Interviewer: A methionine sits on a strand of the target, the VWFD domain of dog von Willebrand factor, with binder side chains gathered around it.

The target sequence is: CVCMGSSTRHIVTFDGQNFKLTGSCSYVLFQNKEQDLEVILHNGACSPGAKETCMKSIEVKHDGLSVELHSDMQMTVNGRLVSIPYVGGDMEVNVYGTIMYEVRFNHLGHIFTFTPQNNEFQLQLSPRTFASKTYGLCGICDENGANDFILRDGTVTTDWKALIQEWTVQQLGKTCQ

The starting minibinder is: GLRPSAESFRLRFRLGGRDVLLIIRIIAYYDDDDFVIKIKIYIFLESSRGEILLFFEFKFRISDGKLRLLKFLSKIEN

Co-folded model of the target and the binder:
């Protein structure tokens, strides 16, 4: 299963649904409680006062580590700046061509990439670990596109605006649209 | 009908004594009523002065059953 965000702010879910995400909030792309794994997209204005939204960072939370891949090509772990390449827990982080982050999960087998200058990300789930019961904007990896718009309580909607609202993360002291 | 999809292919090999990482990504989605297909090719090459990126992007749009190339971009970075 692959979930992608394009430079035109279209998201294609694990099972082939699509919608446009242009808001400036933070959003849960992917969550799997059994794997203690969550991926959050942090959007914001492309520059101070800009109306256009850019992907400012991708945050990957796994087994007590919060890895944040910032759009300036600096990464933090639990809020502290670290060097790339980075290895911590199951995660290995590399950068290719100065533009593309890669997070590889050595045991789980997932591969996530983020190219901030292109406003693009990719979440590729390992077929080996069977990432069933996935939640978030990327939907469920179960070969059924009809249930990819899943809400936190497990109900399914056809309304992509409701999906975005459900998976929006409220951050203390931050106003977003 | 046409269905949105996302696919990614990754290949690492040696060419002329250089390490090569090839990444091909295909994303297809509806933009309103039109179907858009984007193909992105990243080629990362080892060089004596660091890593070279060759990047190609193709964007196609299907309207009323007609395929049209909207964009071709190529870029070389050191």
């Amino acid at each position: 299963c692959v979930c992608m965000g394009s430079s035109t702010r279209h998201i294609v879910t694990f099972d082939g649904q699509n919608f446009k995400l242009t808001g400036s909030c933070s959003y849960v792309l992917f969550q799997n409680k059994e794997q203690d794994l969550e991926v959050i997209l942090h959007n914001g204005a492309c520059s101070p006062g800009a109306k256009e939204t850019c992907m400012k960072s991708i945050e990957v939370k796994h087994d007590g580590l919060s890895v944040e891949l910032h759009s300036d090509m600096q990464m933090t772990v639990n809020g502290r700046l670290v060097s790339i390449p980075y290895v911590g827990g199951d995660m290995e982080v590399n950068v290719y061509g100065t533009i593309m982050y890669e997070v590889r999960f050595n045991h789980l087998g997932h591969i996530f990439t983020f190219t901030p200058q292109n406003n693009e990300f990719q979440l590729q789930l390992s077929p080996r670990t069977f990432a069933s019961k996935t939640y978030g904007l990327c939907g469920i990896c179960d070969e059924n596109g009809a249930n990819d718009f899943i809400l936190r309580d497990g109900t399914v909607t056809t309304d992509w605006k409701a999906l975005i609202q459900e998976w929006t993360v409220q951050q203390l002291g931050k106003t977003c649209q | 009908g046409l269905r949105p999809s996302a696919e990614s292919f990754r290949l690492r090999f040696r060419l002329g004594g250089r390490d090569v990482l090839l990444i091909i990504r295909i994303i297809a989605y509806y933009d309103d009523d039109d179907f858009v297909i984007k193909i992105k090719i990243y080629i990362f090459l080892e060089s004596s002065r660091g890593e070279i990126l060759l990047f190609f992007e193709f964007k196609f749009r299907i309207s009323d059953g007609k395929l049209r190339l909207l964009k071709f971009l190529s870029k070389i970075e050191n």

How do they meet?

Designer: Every structure and outcome here comes from a predictive model, with no binding measured. That methionine is the target's M4, and the binder's A6, R25 and I27 all rest against it. To one side, the binder's second strand reaches target H10 and N18. To the other, its third and fourth strands cover the target's stretch from Y96 to M100. Each mutant is compared with the template, meaning the best design so far.

Interviewer: Take A6S with E7F, on the binder's first strand. A6 nestles against target V2, M4 and V12, while E7 only grazes M4. What happens?

Designer: The mutant is a poorer predicted binder. The serine keeps M4 and hydrogen-bonds to the backbone of target V2, but loses the packing against V2 and V12. The phenylalanine stays marginal. A hydroxyl may suit this greasy patch badly, though the swaps aren't separated.

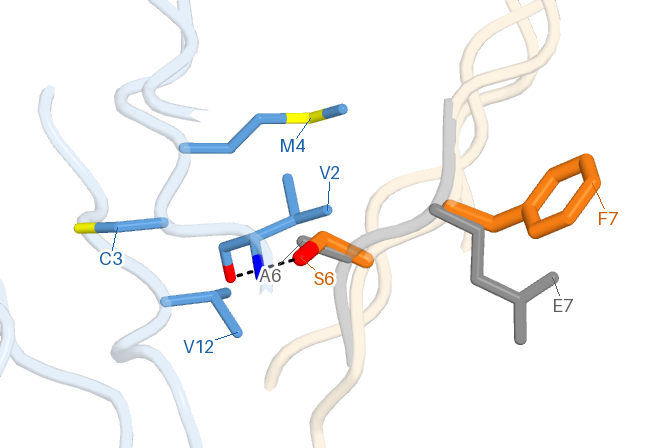
A6S and E7F beside target V2, M4 and V12, with old side chains gray, new ones orange and target residues blue. Here and below, any dashes link polar atoms that lie close in one sampled model; the text goes by what most predictions agree on, which may be fewer bonds.

Interviewer: What about Y29T with Y42M? Binder Y29 hydrogen-bonds to target T8 and lies against H10 and N18, while binder Y42 touches target M100 and bonds to E120.

Designer: The modelled interface deteriorates sharply, and the binder has no reliable placement. Removing two aromatic rings and their hydrogen bonds probably costs too much, but either swap could dominate.

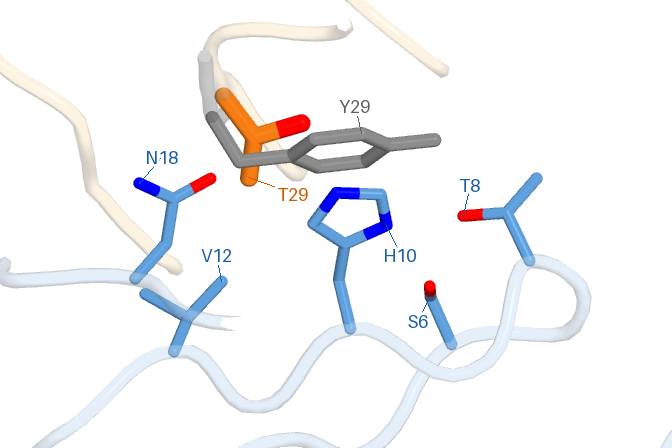
Y29T near target T8, H10 and N18.

Interviewer: Binder K40 forms a salt bridge with target E120, and binder E51 hydrogen-bonds to the backbone of target G97. How do K40A and E51A fare together?

Designer: Predicted binding is about the same. A40 hardly reaches E120, and A51 has no consistent partner. Those polar links look dispensable, perhaps because water satisfies such groups nearly as well. The template stays.

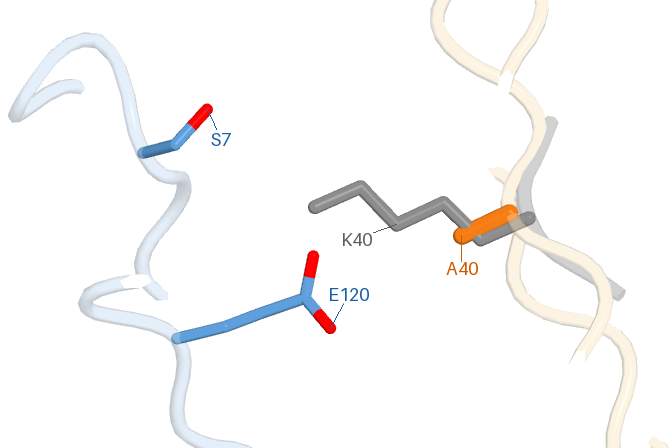
K40A with target S7 and E120.

Interviewer: Consider P4Y with R25N. P4, in a binder loop, leans on target G16 and N18. R25, on the second strand, spans target M4, M100, T113 and Q122, hydrogen-bonding to the latter two.

Designer: By the model, this mutant is far less likely to bind. No dependable complex emerges, so there are no contacts to show whether the bulkier loop residue or the shortened strand residue is responsible.

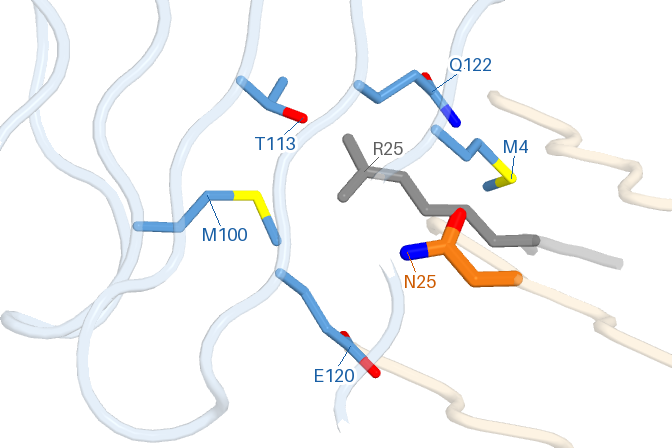
R25N among target M4, M100, T113 and Q122.

Interviewer: And R25W alone, replacing the arginine against those same target residues?

Designer: Expected affinity holds level. Tryptophan covers the same surface and keeps a hydrogen bond to target Q122, while binder R10 picks up target I111. The positive charge at 25 appears unnecessary, but the swap isn't adopted.

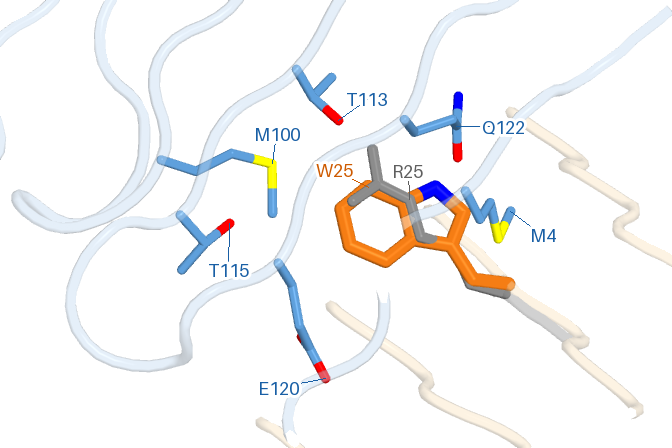
R25W among target M4, M100, T113 and Q122.

Interviewer: Suppose P4N comes with L53E. The proline touches target G16 and N18, and the leucine, on the fourth strand, rests on target I99.

Designer: That pair is expected to reduce affinity. The asparagine keeps both neighbors and bonds to the G16 backbone. The glutamate leaves I99 for target G97 and T98, hydrogen-bonding to T98. Binder Y42 gains I99, but A6 loses target V2 and binder E51 loses its bond to G97. The added polar contacts may not repay the disturbed packing, though neither swap can be singled out.

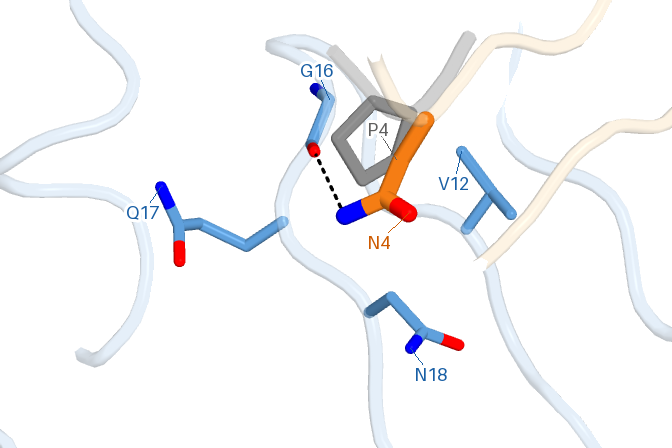
P4N beside target G16 and N18.

Interviewer: On the binder's third strand, K38 hydrogen-bonds to target S7. What does K38R do?

Designer: It makes no real difference to the prediction. Arginine keeps that bond, while binder I27 slips off target S6. One long, positive donor seems to stand in for another.

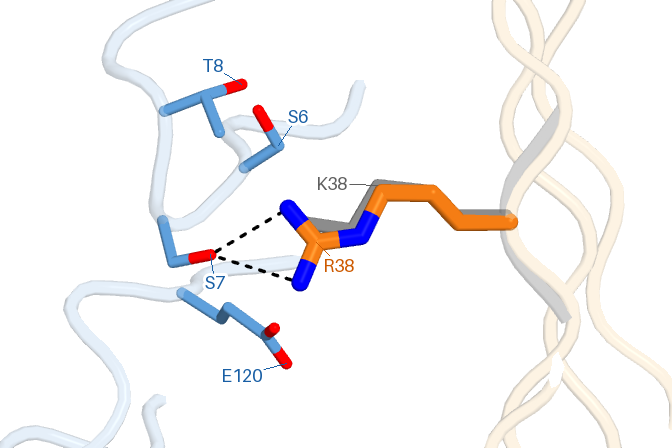
K38R near target S6, S7 and T8.

Interviewer: How about R25E with E51T? That replaces the arginine lying across target M4, M100, T113 and Q122, and the glutamate bonded to target G97.

Designer: The mutant is about as likely to bind, by the model. Binder E25 keeps M4 but sits near the like charge of target E120, and T51 only brushes G97. Binder Y42 loses its bond to E120, while K38 gains a salt bridge to it and R10 reaches target I111. Those gains may offset the losses.

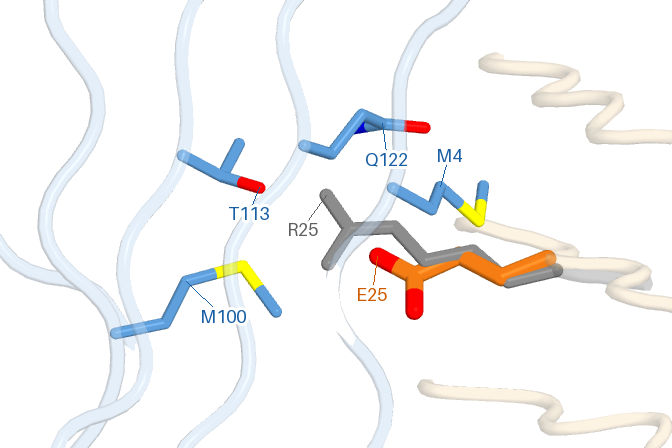
R25E with target M4, M100, T113 and Q122.

Interviewer: E51Y and L53M both fall on the binder's fourth strand, where the old residues meet target G97 and I99 respectively. What follows?

Designer: The modelled interface is neither better nor worse. The tyrosine trades the backbone bond for contact with target Y96, and the methionine stays on I99. This edge seems to accept alternative packing.

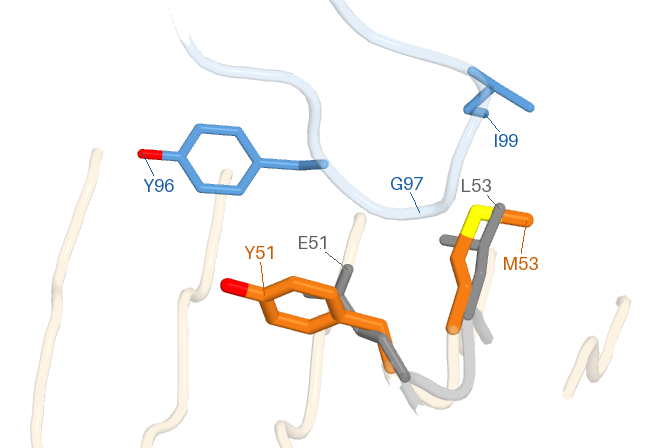
E51Y and L53M beside target Y96, G97 and I99.

Interviewer: Y29F removes the hydroxyl that bonds to target T8, from a ring lying on target H10 and N18. What is the effect?

Designer: Predicted affinity is essentially unchanged. Phenylalanine retains the packing without the bond, which suggests the hydroxyl contributes little. The template keeps its tyrosine.

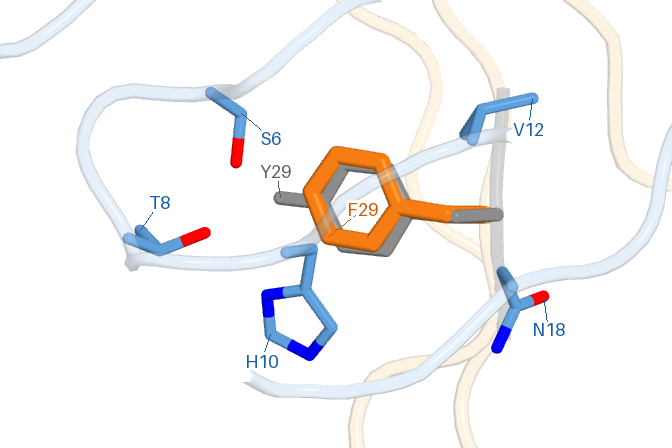
Y29F near target T8, H10 and N18.

Interviewer: Now combine Y29F with A6E, at the alanine facing target V2, M4 and V12.

Designer: This is a much poorer predicted binder, with no trustworthy docked arrangement. Since Y29F alone is neutral, A6E is the likely cause. It would push a larger, charged group into a close nonpolar patch.

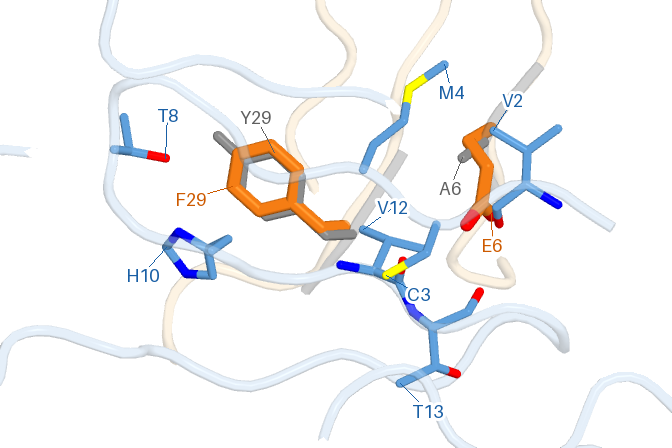
Y29F and A6E with target V2, M4, H10 and V12.

Interviewer: And A6V with E7V? Again the alanine meets target V2, M4 and V12, and the glutamate skims M4.

Designer: Affinity is expected to fall steeply, and the model cannot settle on a complex. Valine is nonpolar, so I suspect its branched shape is too bulky at position 6. E7V may contribute, but every replacement of A6 so far fits a need for something small and nonpolar.

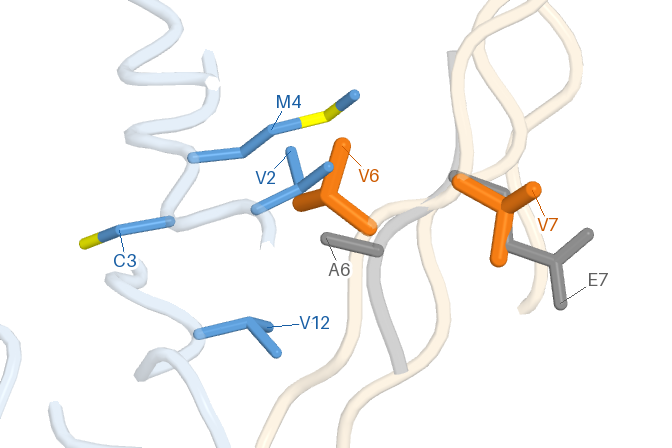
A6V and E7V, laid onto the template's pose, near target V2, M4 and V12.

Interviewer: D31, on the binder's second strand, lies against target H10. What comes of D31A?

Designer: The mutant is far less likely to bind, by the model, and finds no convincing position on the target. As a lone swap, it shows that the prediction depends on this aspartate. Its charge may favor the histidine or steady the binder's local shape, but the contact alone doesn't explain so large an effect.

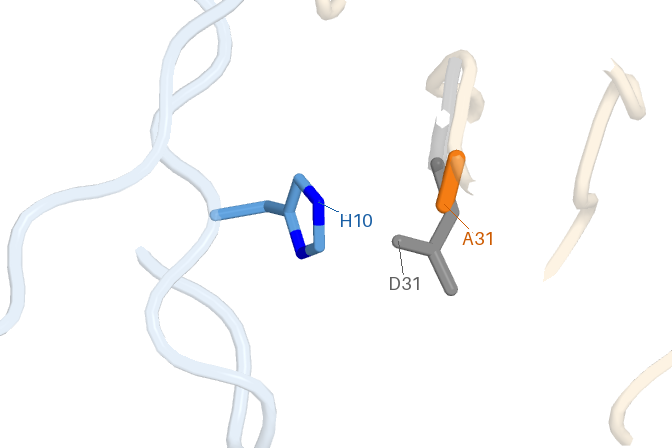
D31A, laid onto the template's pose, beside target H10.

Interviewer: What about I23V, on the same strand, where the isoleucine just reaches target M100?

Designer: The prediction hardly moves. Valine makes no lasting contact with the target, and there was probably little to lose. The starting design remains the template.

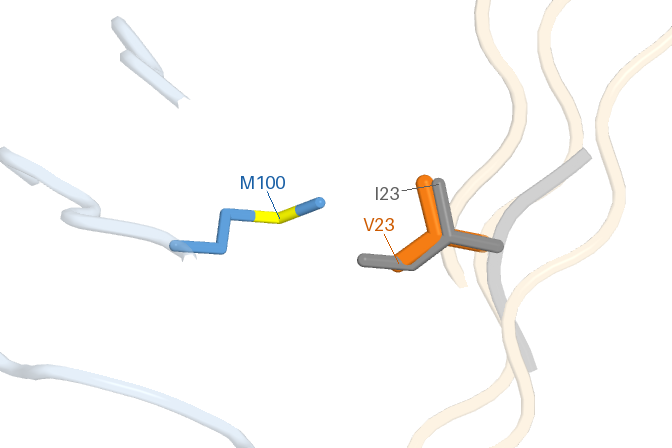
I23V near target M100.

Interviewer: Take R25H, at the arginine that covers target M4 and M100 and bonds to T113 and Q122.

Designer: The modelled interface improves, and this mutant becomes the template. Histidine sits against target M4, E120 and Q122 and hydrogen-bonds to E120. Binder S8 exchanges its bond to Q122 for a backbone bond to target Q124, binder Y42 gains target I99, and P4 loses target G16. A compact ring with a well-placed donor may let the strands settle better than the other side chains tried here.

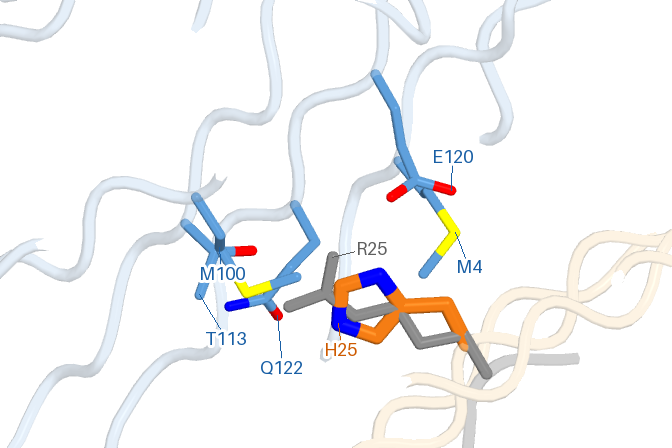
R25H among target M4, M100, E120 and Q122.

Interviewer: With H25 in place, what do I27M and K38E do? The isoleucine touches target M4, S6 and V12, and the lysine bonds to target S7.

Designer: Together they are expected to enhance affinity, and both join the template. The methionine keeps those neighbors and adds target G5, H10 and I11, while the glutamate hydrogen-bonds to target S6 and T8. Binder P4 regains target G16, binder S8 regains Q122, and R10 meets target I111, though binder R3 loses a bond to the backbone of target D15. Flexible methionine may follow the surface more closely, and a carboxylate suits hydroxyl partners, but the credit can't be divided.

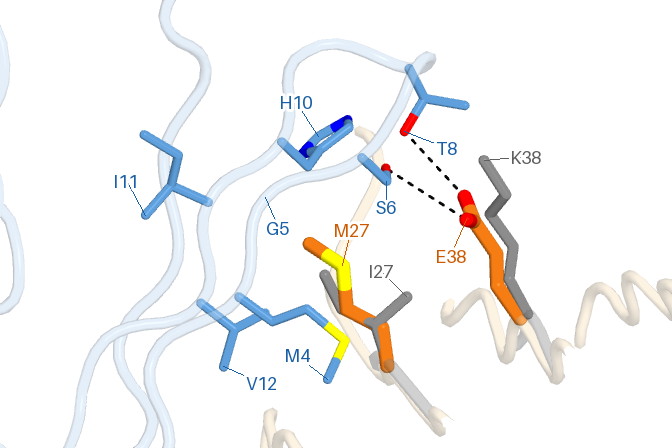
I27M and K38E with target M4, G5, S6, T8, H10, I11 and V12.

Interviewer: F55, on the binder's fourth strand, makes only glancing contact with target N118. How does F55Y compare?

Designer: It is an equally good predicted binder, near enough, and isn't carried forward. The new hydroxyl bonds to N118, while binder K40 loses its packing against target E120. A peripheral hydrogen bond may be worth little.

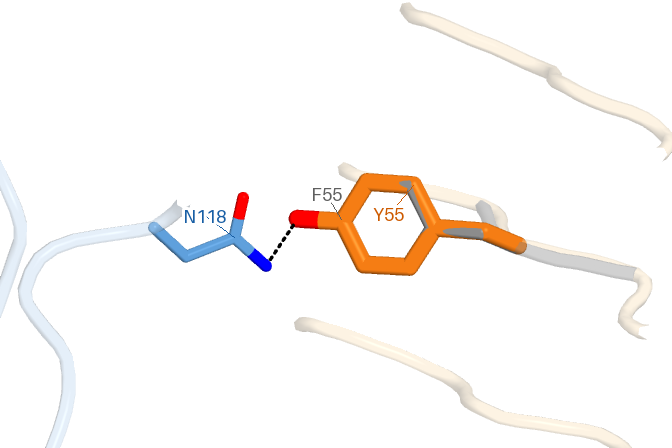
F55Y beside target N118.

Interviewer: Which design comes out best overall?

Designer: The one carrying R25H, I27M and K38E. It is a far better predicted binder than the start, and its interface is modelled with confidence.

Its sequence is: GLRPSAESFRLRFRLGGRDVLLIIHIMAYYDDDDFVIEIKIYIFLESSRGEILLFFEFKFRISDGKLRLLKFLSKIEN

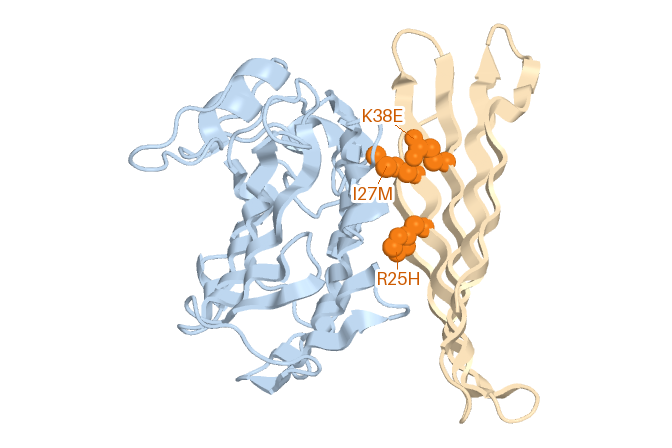
The whole final complex, with the target pale blue, the binder pale orange and the side chains changed by R25H, I27M and K38E as orange spheres.

Interviewer: So what does this target want from a binder?

Designer: The predictions favor a close fit around target M4 and V12, with a small alanine at binder position 6 and a compact histidine at 25 that can bond to target E120. They also favor methionine at 27, spreading along the target's strands, paired with glutamate at 38 to meet target S6 and T8.

Near target H10, they favor keeping binder D31 and probably an aromatic ring at 29, whose hydroxyl is optional. On the other flank, the best design covers target I99 and M100 with binder Y42, F44 and L53, although their separate contributions are untested. Binder positions 23, 40, 51 and 55 tolerate the swaps tried.

The model disfavors bulk or polarity at position 6, trimming D31 to alanine, and removing the rings at 29 and 42 together. Replacing P4 also calls for caution, since both mutants that do so are poorer predicted binders, though each carries a second swap. Extra hydrogen bonds at the rim bring no predicted gain here, and the improvements come with reshaping the contacts around target M4.